Student: The target is deoxyuridine 5'-triphosphate nucleotidohydrolase from Desulfotalea psychrophila: MEKKVEFLWLEGRETETLSLPAYETEGAAGMDVAACLDADCTIEPGDIVLIPTGFALAIPTGYEIQVRPRSGLAIKHGLTVVNAPGTIDADYRGEVGVGLINLGRQAVTIHHGDRIAQLVLAPVLQARWTVVTELEATERGAGGFGHTGV

The starting design is a 67-residue minibinder: RDPDTEEVEVTVLDRGRLRRARLRVPRLAPGQNARFRAELDGRLVEATALRNRDRYSAIEAREIPSH

Predicted complex (target, then binder):
């Protein structure tokens, strides 16, 4: 099942050499996203840097896009997404960025076009609280006050 | 005009959420990143700025105690 997401390349010569993120296989859950840089960016051990992607999105209401780490970067270089899974809300219109943290012991240089994260489109619901004074027990067991459930 | 800093609208990852903010950031060469202090919504924070051509991005690293 596919959902329409409007995609806008931001102006800049560096975006002209990037390909759209795409699913690599029919069963893929996410798409790799590339860094959009006009010069190399070095991340020292322990540092956190927000890497630009050169694009913005209009995500449909009821959905988010999650920013998840790529396993290759995490395993080989100790780079991960600092706020994984990151949420891009449906009403955000700014440039998509990836917050990378270097948990390794050596500096890592990110080049333009390096695949730095994956994007996953996911449905979301908003909770509406109904405040109560007690909760019903369940078979799993409820340690709630006054309940004798399993 | 301050040759060491400039005031720009930046994309910020602020407590896990992307947003736009107007910050005074260090003047950087393309691809350079540097830590700096900023005020975000009344909080003093340490952040890292990255320059990409004429655009900046920043990420809050930690909140700094006010005293």
């Amino acid at each position: 099942m596919e959902k329409k997401v409007e995609f806008l390349w931001l102006e800049g010569r560096e975006t002209e050499t990037l390909s759209l993120p795409a699913y690599e296989t029919e069963g893929a859950a996410g798409m790799d996203v590339a860094a959009c840089l006009d010069a190399d960016c070095t991340i020292e051990p322990g540092d956190i840097v927000l890497i630009p992607t050169g694009f913005a999105l209009a995500i449909p209401t009821g959905y988010e896009i999650q920013v998840r780490p790529r396993s290759g970067l995490a395993i080989k270089h100790g780079l991960t997404v600092v706020n994984a899974p990151g949420t891009i809300d449906a009403d955000y219109r700014g440039e998509v960025g990836v917050g990378l943290i270097n948990l390794g012991r050596q500096a890592v240089t990110i080049h333009h076009g390096d695949r730095i994260a994956q994007l996953v489109l996911a449905p979301v619901l908003q909770a509406r609280w109904t405040v109560v004074t007690e909760l019903e027990a369940t078979e799993r067991g409820a340690g709630g006050f006054g309940h004798t459930g399993v | 005009r301050d040759p060491d800093t400039e005031e720009v609208e930046v994309t910020v990852l602020d407590r896990g959420r992307l947003r736009r903010a107007r910050l005074r950031v260090p003047r950087l060469a393309p691809g350079q990143n540097a830590r700096f202090r900023a005020e975000l919504d009344g909080r003093l924070v340490e952040a890292t700025a990255l320059r990409n051509r004429d655009r900046y991005s920043a990420i809050e690293a930690r909140e700094i105690p006010s005293h």

Where do they meet?

Tutor: Mostly along the target's strand from Ile48 to Pro52. Binder Thr48 and Ser57 hydrogen-bond to its backbone, while binder Leu13, Leu18, Leu50 and Ile59 cover its hydrophobic side chains. Nearby, binder arginines pair with target Glu14, Asp89 and Glu95. All structures and binding effects here are computed, not measured.

Student: What do P30A, L44P, T48S and S57A do in the first round?

Tutor: Thr48 and Ser57 bond to the backbone of target Ile48 and Leu50, respectively; Pro30 grazes the target, and Leu44 has no stable contact. The variant is probably a poorer predicted binder. Ser48 keeps its bond but Ala57 cannot, a possible cost, as is proline in a strand.

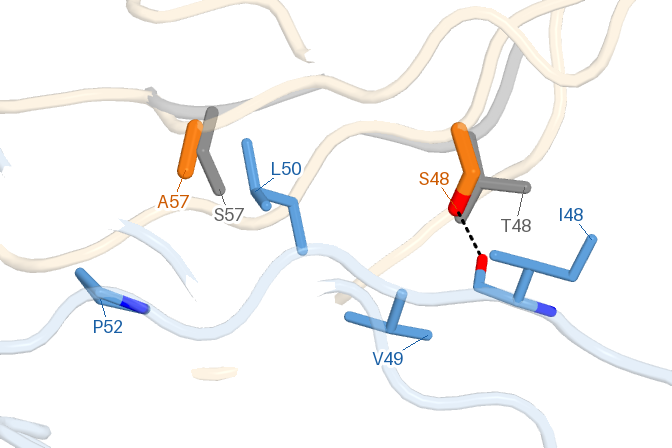
S57A and T48S near target Ile48 and Leu50, with old side chains gray, new ones orange and target residues blue. In every panel, a dashed line is a polar contact in that particular model; the text counts only contacts that most of the models share.

Student: How about V12L, L50I, N52H and R55H?

Tutor: Val12 is marginal, and binder Leu50 rests against target Cys41, Val49 and Ile51. Asn52 bonds to the backbone of target Cys36 and Asp38, and Arg55 pairs with target Glu14 and Glu95. Predicted affinity falls sharply. No reliable pose emerges, so disruption of those polar anchors is only a guess.

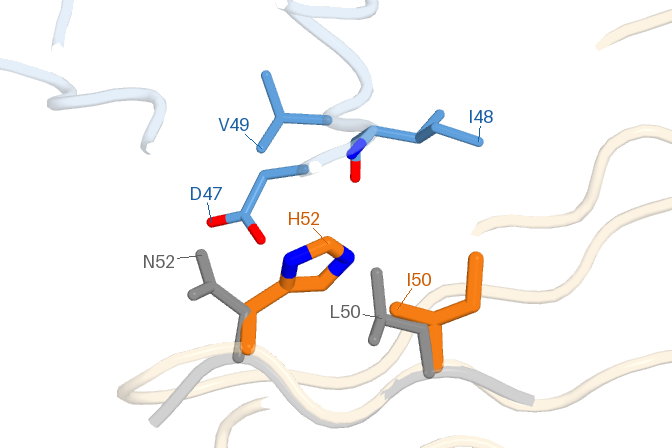
N52H and L50I near target Asp47, Ile48 and Val49, with the old binder overlaid on the new pose.

Student: And N52R, R53G, A58P and I59L?

Tutor: Besides Asn52, these replace Arg53, which engages target Glu14 and Asp38, the marginal Ala58, and Ile59, which covers target Ile48 and Val49. The set is predicted to be very damaging. The binder cannot be placed with confidence; lost anchors or a proline-distorted strand might be responsible.

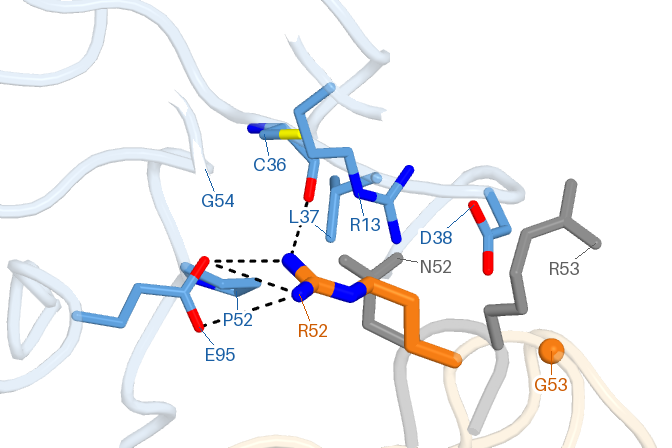
N52R and R53G beside target Cys36, Leu37 and Asp38.

Student: What about T11V alone?

Tutor: Thr11 brushes target Leu50, Tyr92 and Glu95. The mutation probably scores below the parent sequence. Valine makes the same faint contacts, so they offer no explanation.

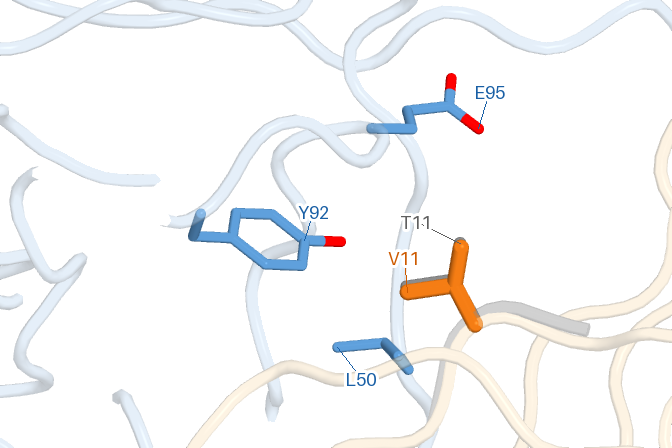
T11V near target Leu50, Tyr92 and Glu95.

Student: What does S57T do?

Tutor: Ser57 touches target Leu50 and bonds to its backbone. Predicted affinity rises, and this becomes the parent sequence. Threonine keeps the bond and also reaches target Pro52, suggesting that its extra methyl fills a small hydrophobic space.

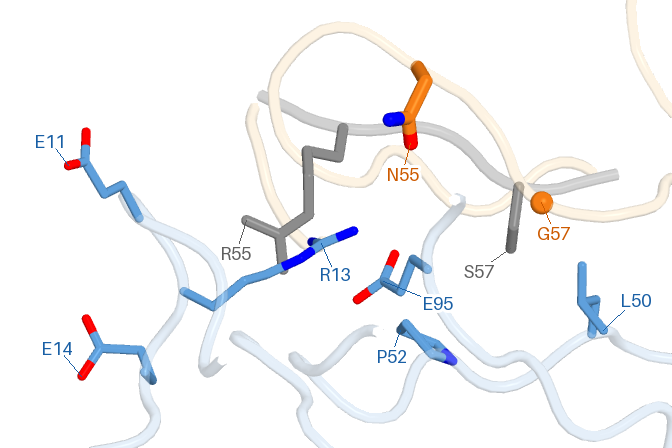
R55N and S57G near target Glu14, Leu50 and Glu95.

Student: Before that mutation, there is a round combining R17K, P30M, R55N and S57G on the starting design. How does it compare?

Tutor: Arg17 pairs with target Asp89 and Arg55 with target Glu14 and Glu95; Pro30 is peripheral, and Ser57 bonds to the target backbone. The variant is a far poorer predicted binder than the start. Its pose is uncertain, though losing salt bridges and a hydrogen bond together is a plausible cause. Only S57T carries forward.

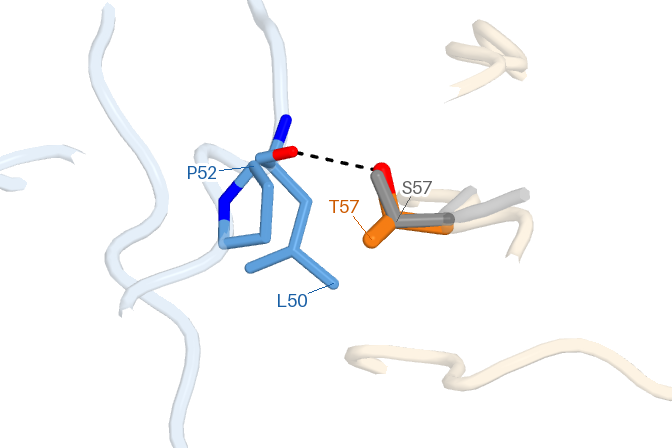
S57T beside target Leu50 and Pro52.

Student: With Thr57 in place, what about G16H?

Tutor: The backbone of Gly16 bonds to target Asn83. Predicted affinity is essentially unchanged, and glycine stays. That bond and the binder's Arg17 salt bridge disappear, while binder Leu18 and Arg20 gain contacts that may compensate.

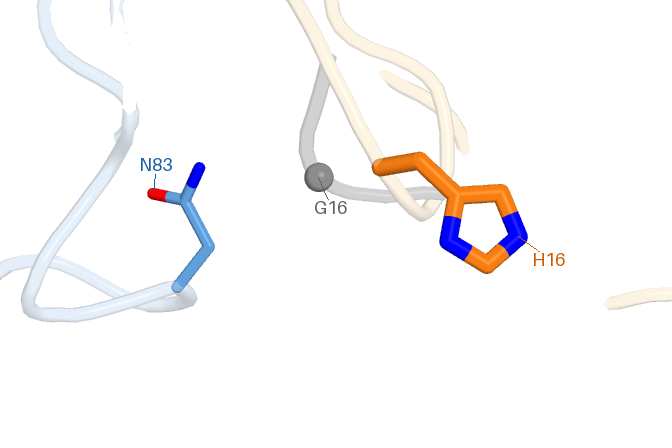
G16H near target Asn83.

Student: And L13F?

Tutor: Leu13 lies against target Leu50 and Asn83. The mutation is predicted to be tolerated, without benefit, and is not kept. Phenylalanine covers the same residues while binder Gly16 loses its bond, so extra bulk seems to add little.

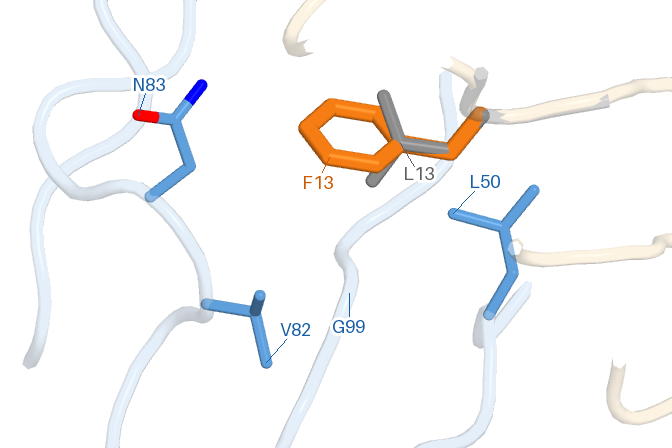
L13F beside target Leu50 and Asn83.

Student: How do E9L, T57S, I59P and E60I fare?

Tutor: Neither glutamate has a lasting contact. Thr57 meets target Leu50 and Pro52, and Ile59 spans target Ile48 to Leu50. The combination is computed to be unfavorable. Ser57 no longer reaches target Pro52, binder Thr48 loses its hydrogen bond, and binder Arg35 loses a salt bridge to target Asp47. Proline may disturb the sheet that positions them.

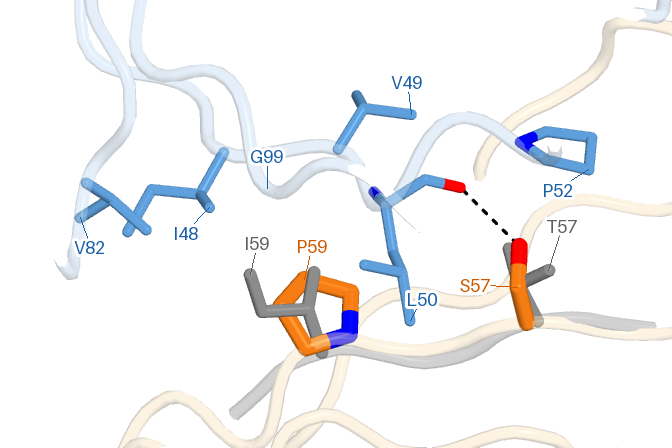
I59P and T57S along target Ile48, Val49, Leu50 and Pro52.

Student: What about R15A, L18Q, D54G and I59A?

Tutor: Arg15 and Asp54 have no stable target partners. Leu18 contacts target Leu50, Tyr92 and Val96, and Ile59 covers the central target strand. This is a better predicted binder and the new parent sequence. Gln18 stays against target Tyr92 and bonds to the backbone of target Gly97, while Ala59 still touches target Ile48 and Val49. Binder Arg53 gains a bond to the backbone of target Glu11. These bonds may help, as may removing a negative charge near target Asp38, but no mutation is isolated.

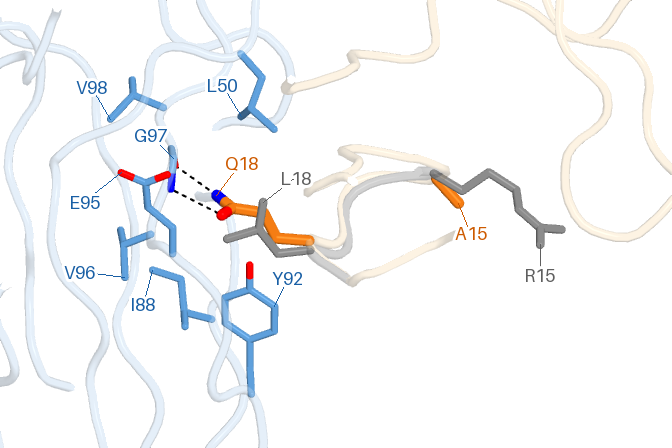
L18Q and R15A with target Tyr92, Val96 and Gly97.

Student: What does R20P do?

Tutor: Arg20 only skims target Gly94. The variant scores level with the parent sequence and is not adopted. Pro20 grazes target Tyr92, so the position appears peripheral.

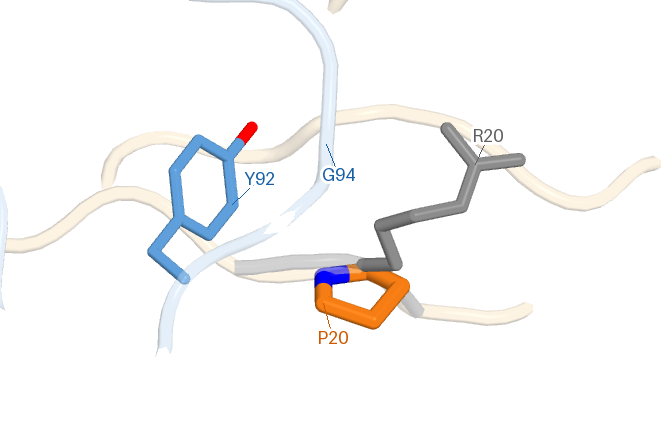
R20P near target Tyr92 and Gly94.

Student: And T57L?

Tutor: Thr57 contacts target Leu50 and Pro52 and bonds to the former's backbone. Predicted affinity holds steady, and threonine stays. Leucine loses the bond but touches both residues, suggesting that hydrophobic contact can substitute for it.

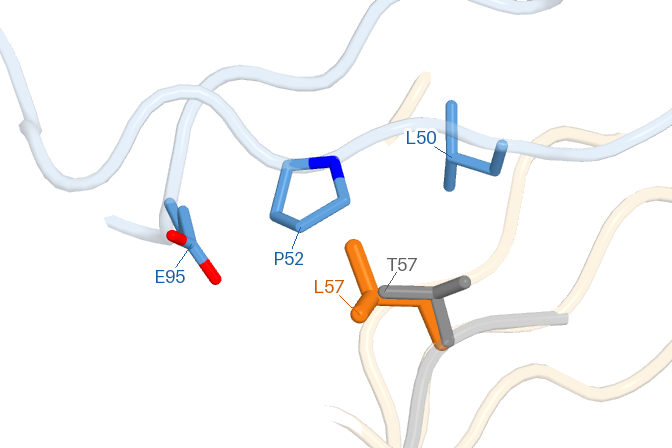
T57L beside target Leu50, Pro52 and Glu95.

Student: How about R20P with L44D, E60I and H67R?

Tutor: Arg20 and Glu60 brush target Gly94 and Ile48, respectively, while Leu44 and His67 make no lasting contact. The set is predicted to be advantageous, and all four enter the parent sequence. None of the new residues steadily touches the target, so the contacts leave the gain unexplained.

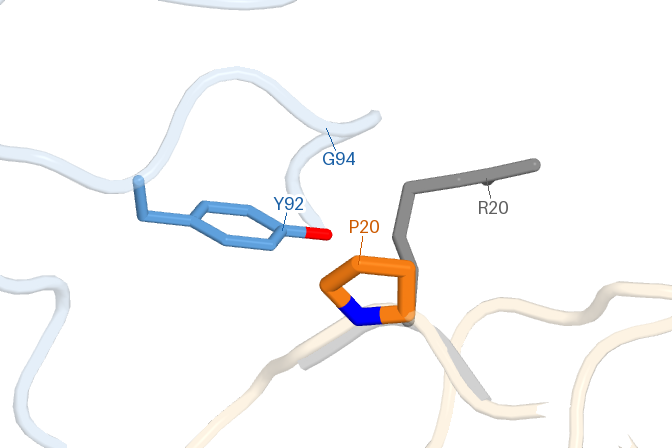
R20P with target Tyr92 and Gly94.

Student: What happens with N52H, R53G, T57Y and A59L?

Tutor: Asn52, Arg53 and Thr57 all bond to the target backbone, Arg53 also pairs with target Glu14 and Glu95, and Ala59 meets target Ile48 and Val49. The variant scores far below the parent sequence. No trustworthy pose results; lost anchors and crowding by larger side chains are both plausible.

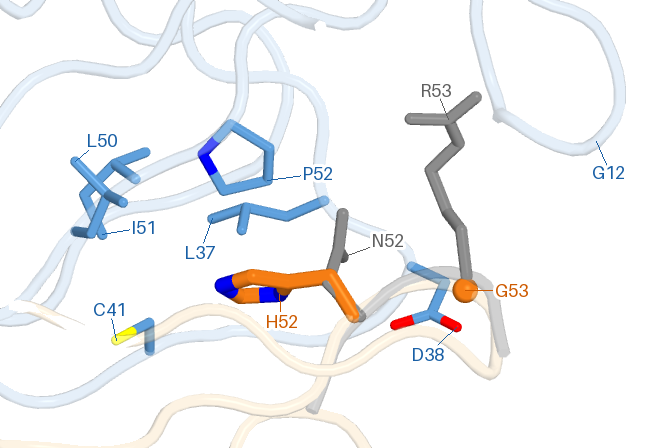
R53G and N52H near target Leu37, Asp38 and Pro52.

Student: And R19I, P30Y, L50V and A61V?

Tutor: Binder Leu50 nestles against target Cys41, Val49 and Ile51, while the other three make glancing contacts. These mutations are computed to be strongly unfavorable. Tyr30 gains contact with target Asp38, but Val50 hardly reaches the target, and binder Arg53 loses its salt bridge to target Glu14. Valine may be too short, though it is not tested alone.

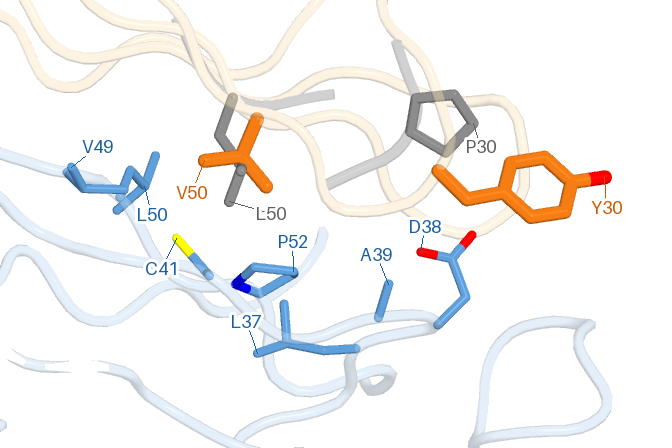
L50V and P30Y near target Asp38, Cys41 and Val49.

Student: Which design is best overall?

Tutor: The one carrying R15A, L18Q, R20P, L44D, D54G, S57T, I59A, E60I and H67R, a far better predicted binder than the start, with a confidently modelled interface: RDPDTEEVEVTVLDAGRQRPARLRVPRLAPGQNARFRAELDGRDVEATALRNRGRYTAAIAREIPSR

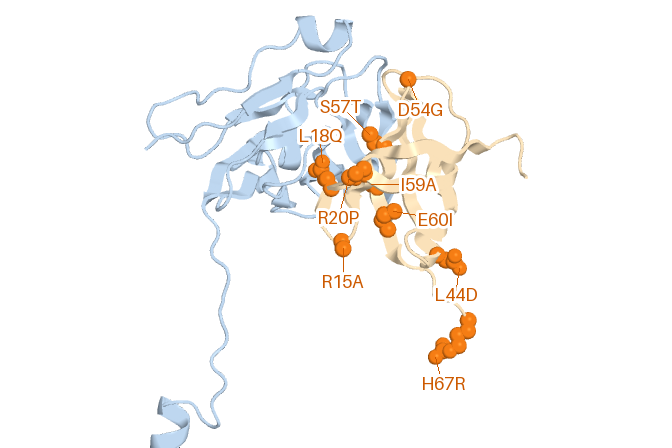
The final complex, with the target pale blue, the binder pale orange and side chains that differ from the start as orange spheres.

Student: What does this target want from a binder?

Tutor: The predictions favor hydrophobic cover for its exposed strand, surrounded by hydrogen bonds to its backbone. On the binder, Leu13 and Leu50 supply that cover, and alanine suffices at 59. Position 57 suits threonine or leucine better than serine. Gln18, Asn33, Thr48 and Asn52 bond to the target backbone, while Arg17, Arg35 and Arg53 meet acidic target residues.

The predictions disfavor shortening binder Leu50, replacing Asn52, Arg53 or Arg55, and putting proline at 58 or 59, although each of those warnings comes from combined mutations.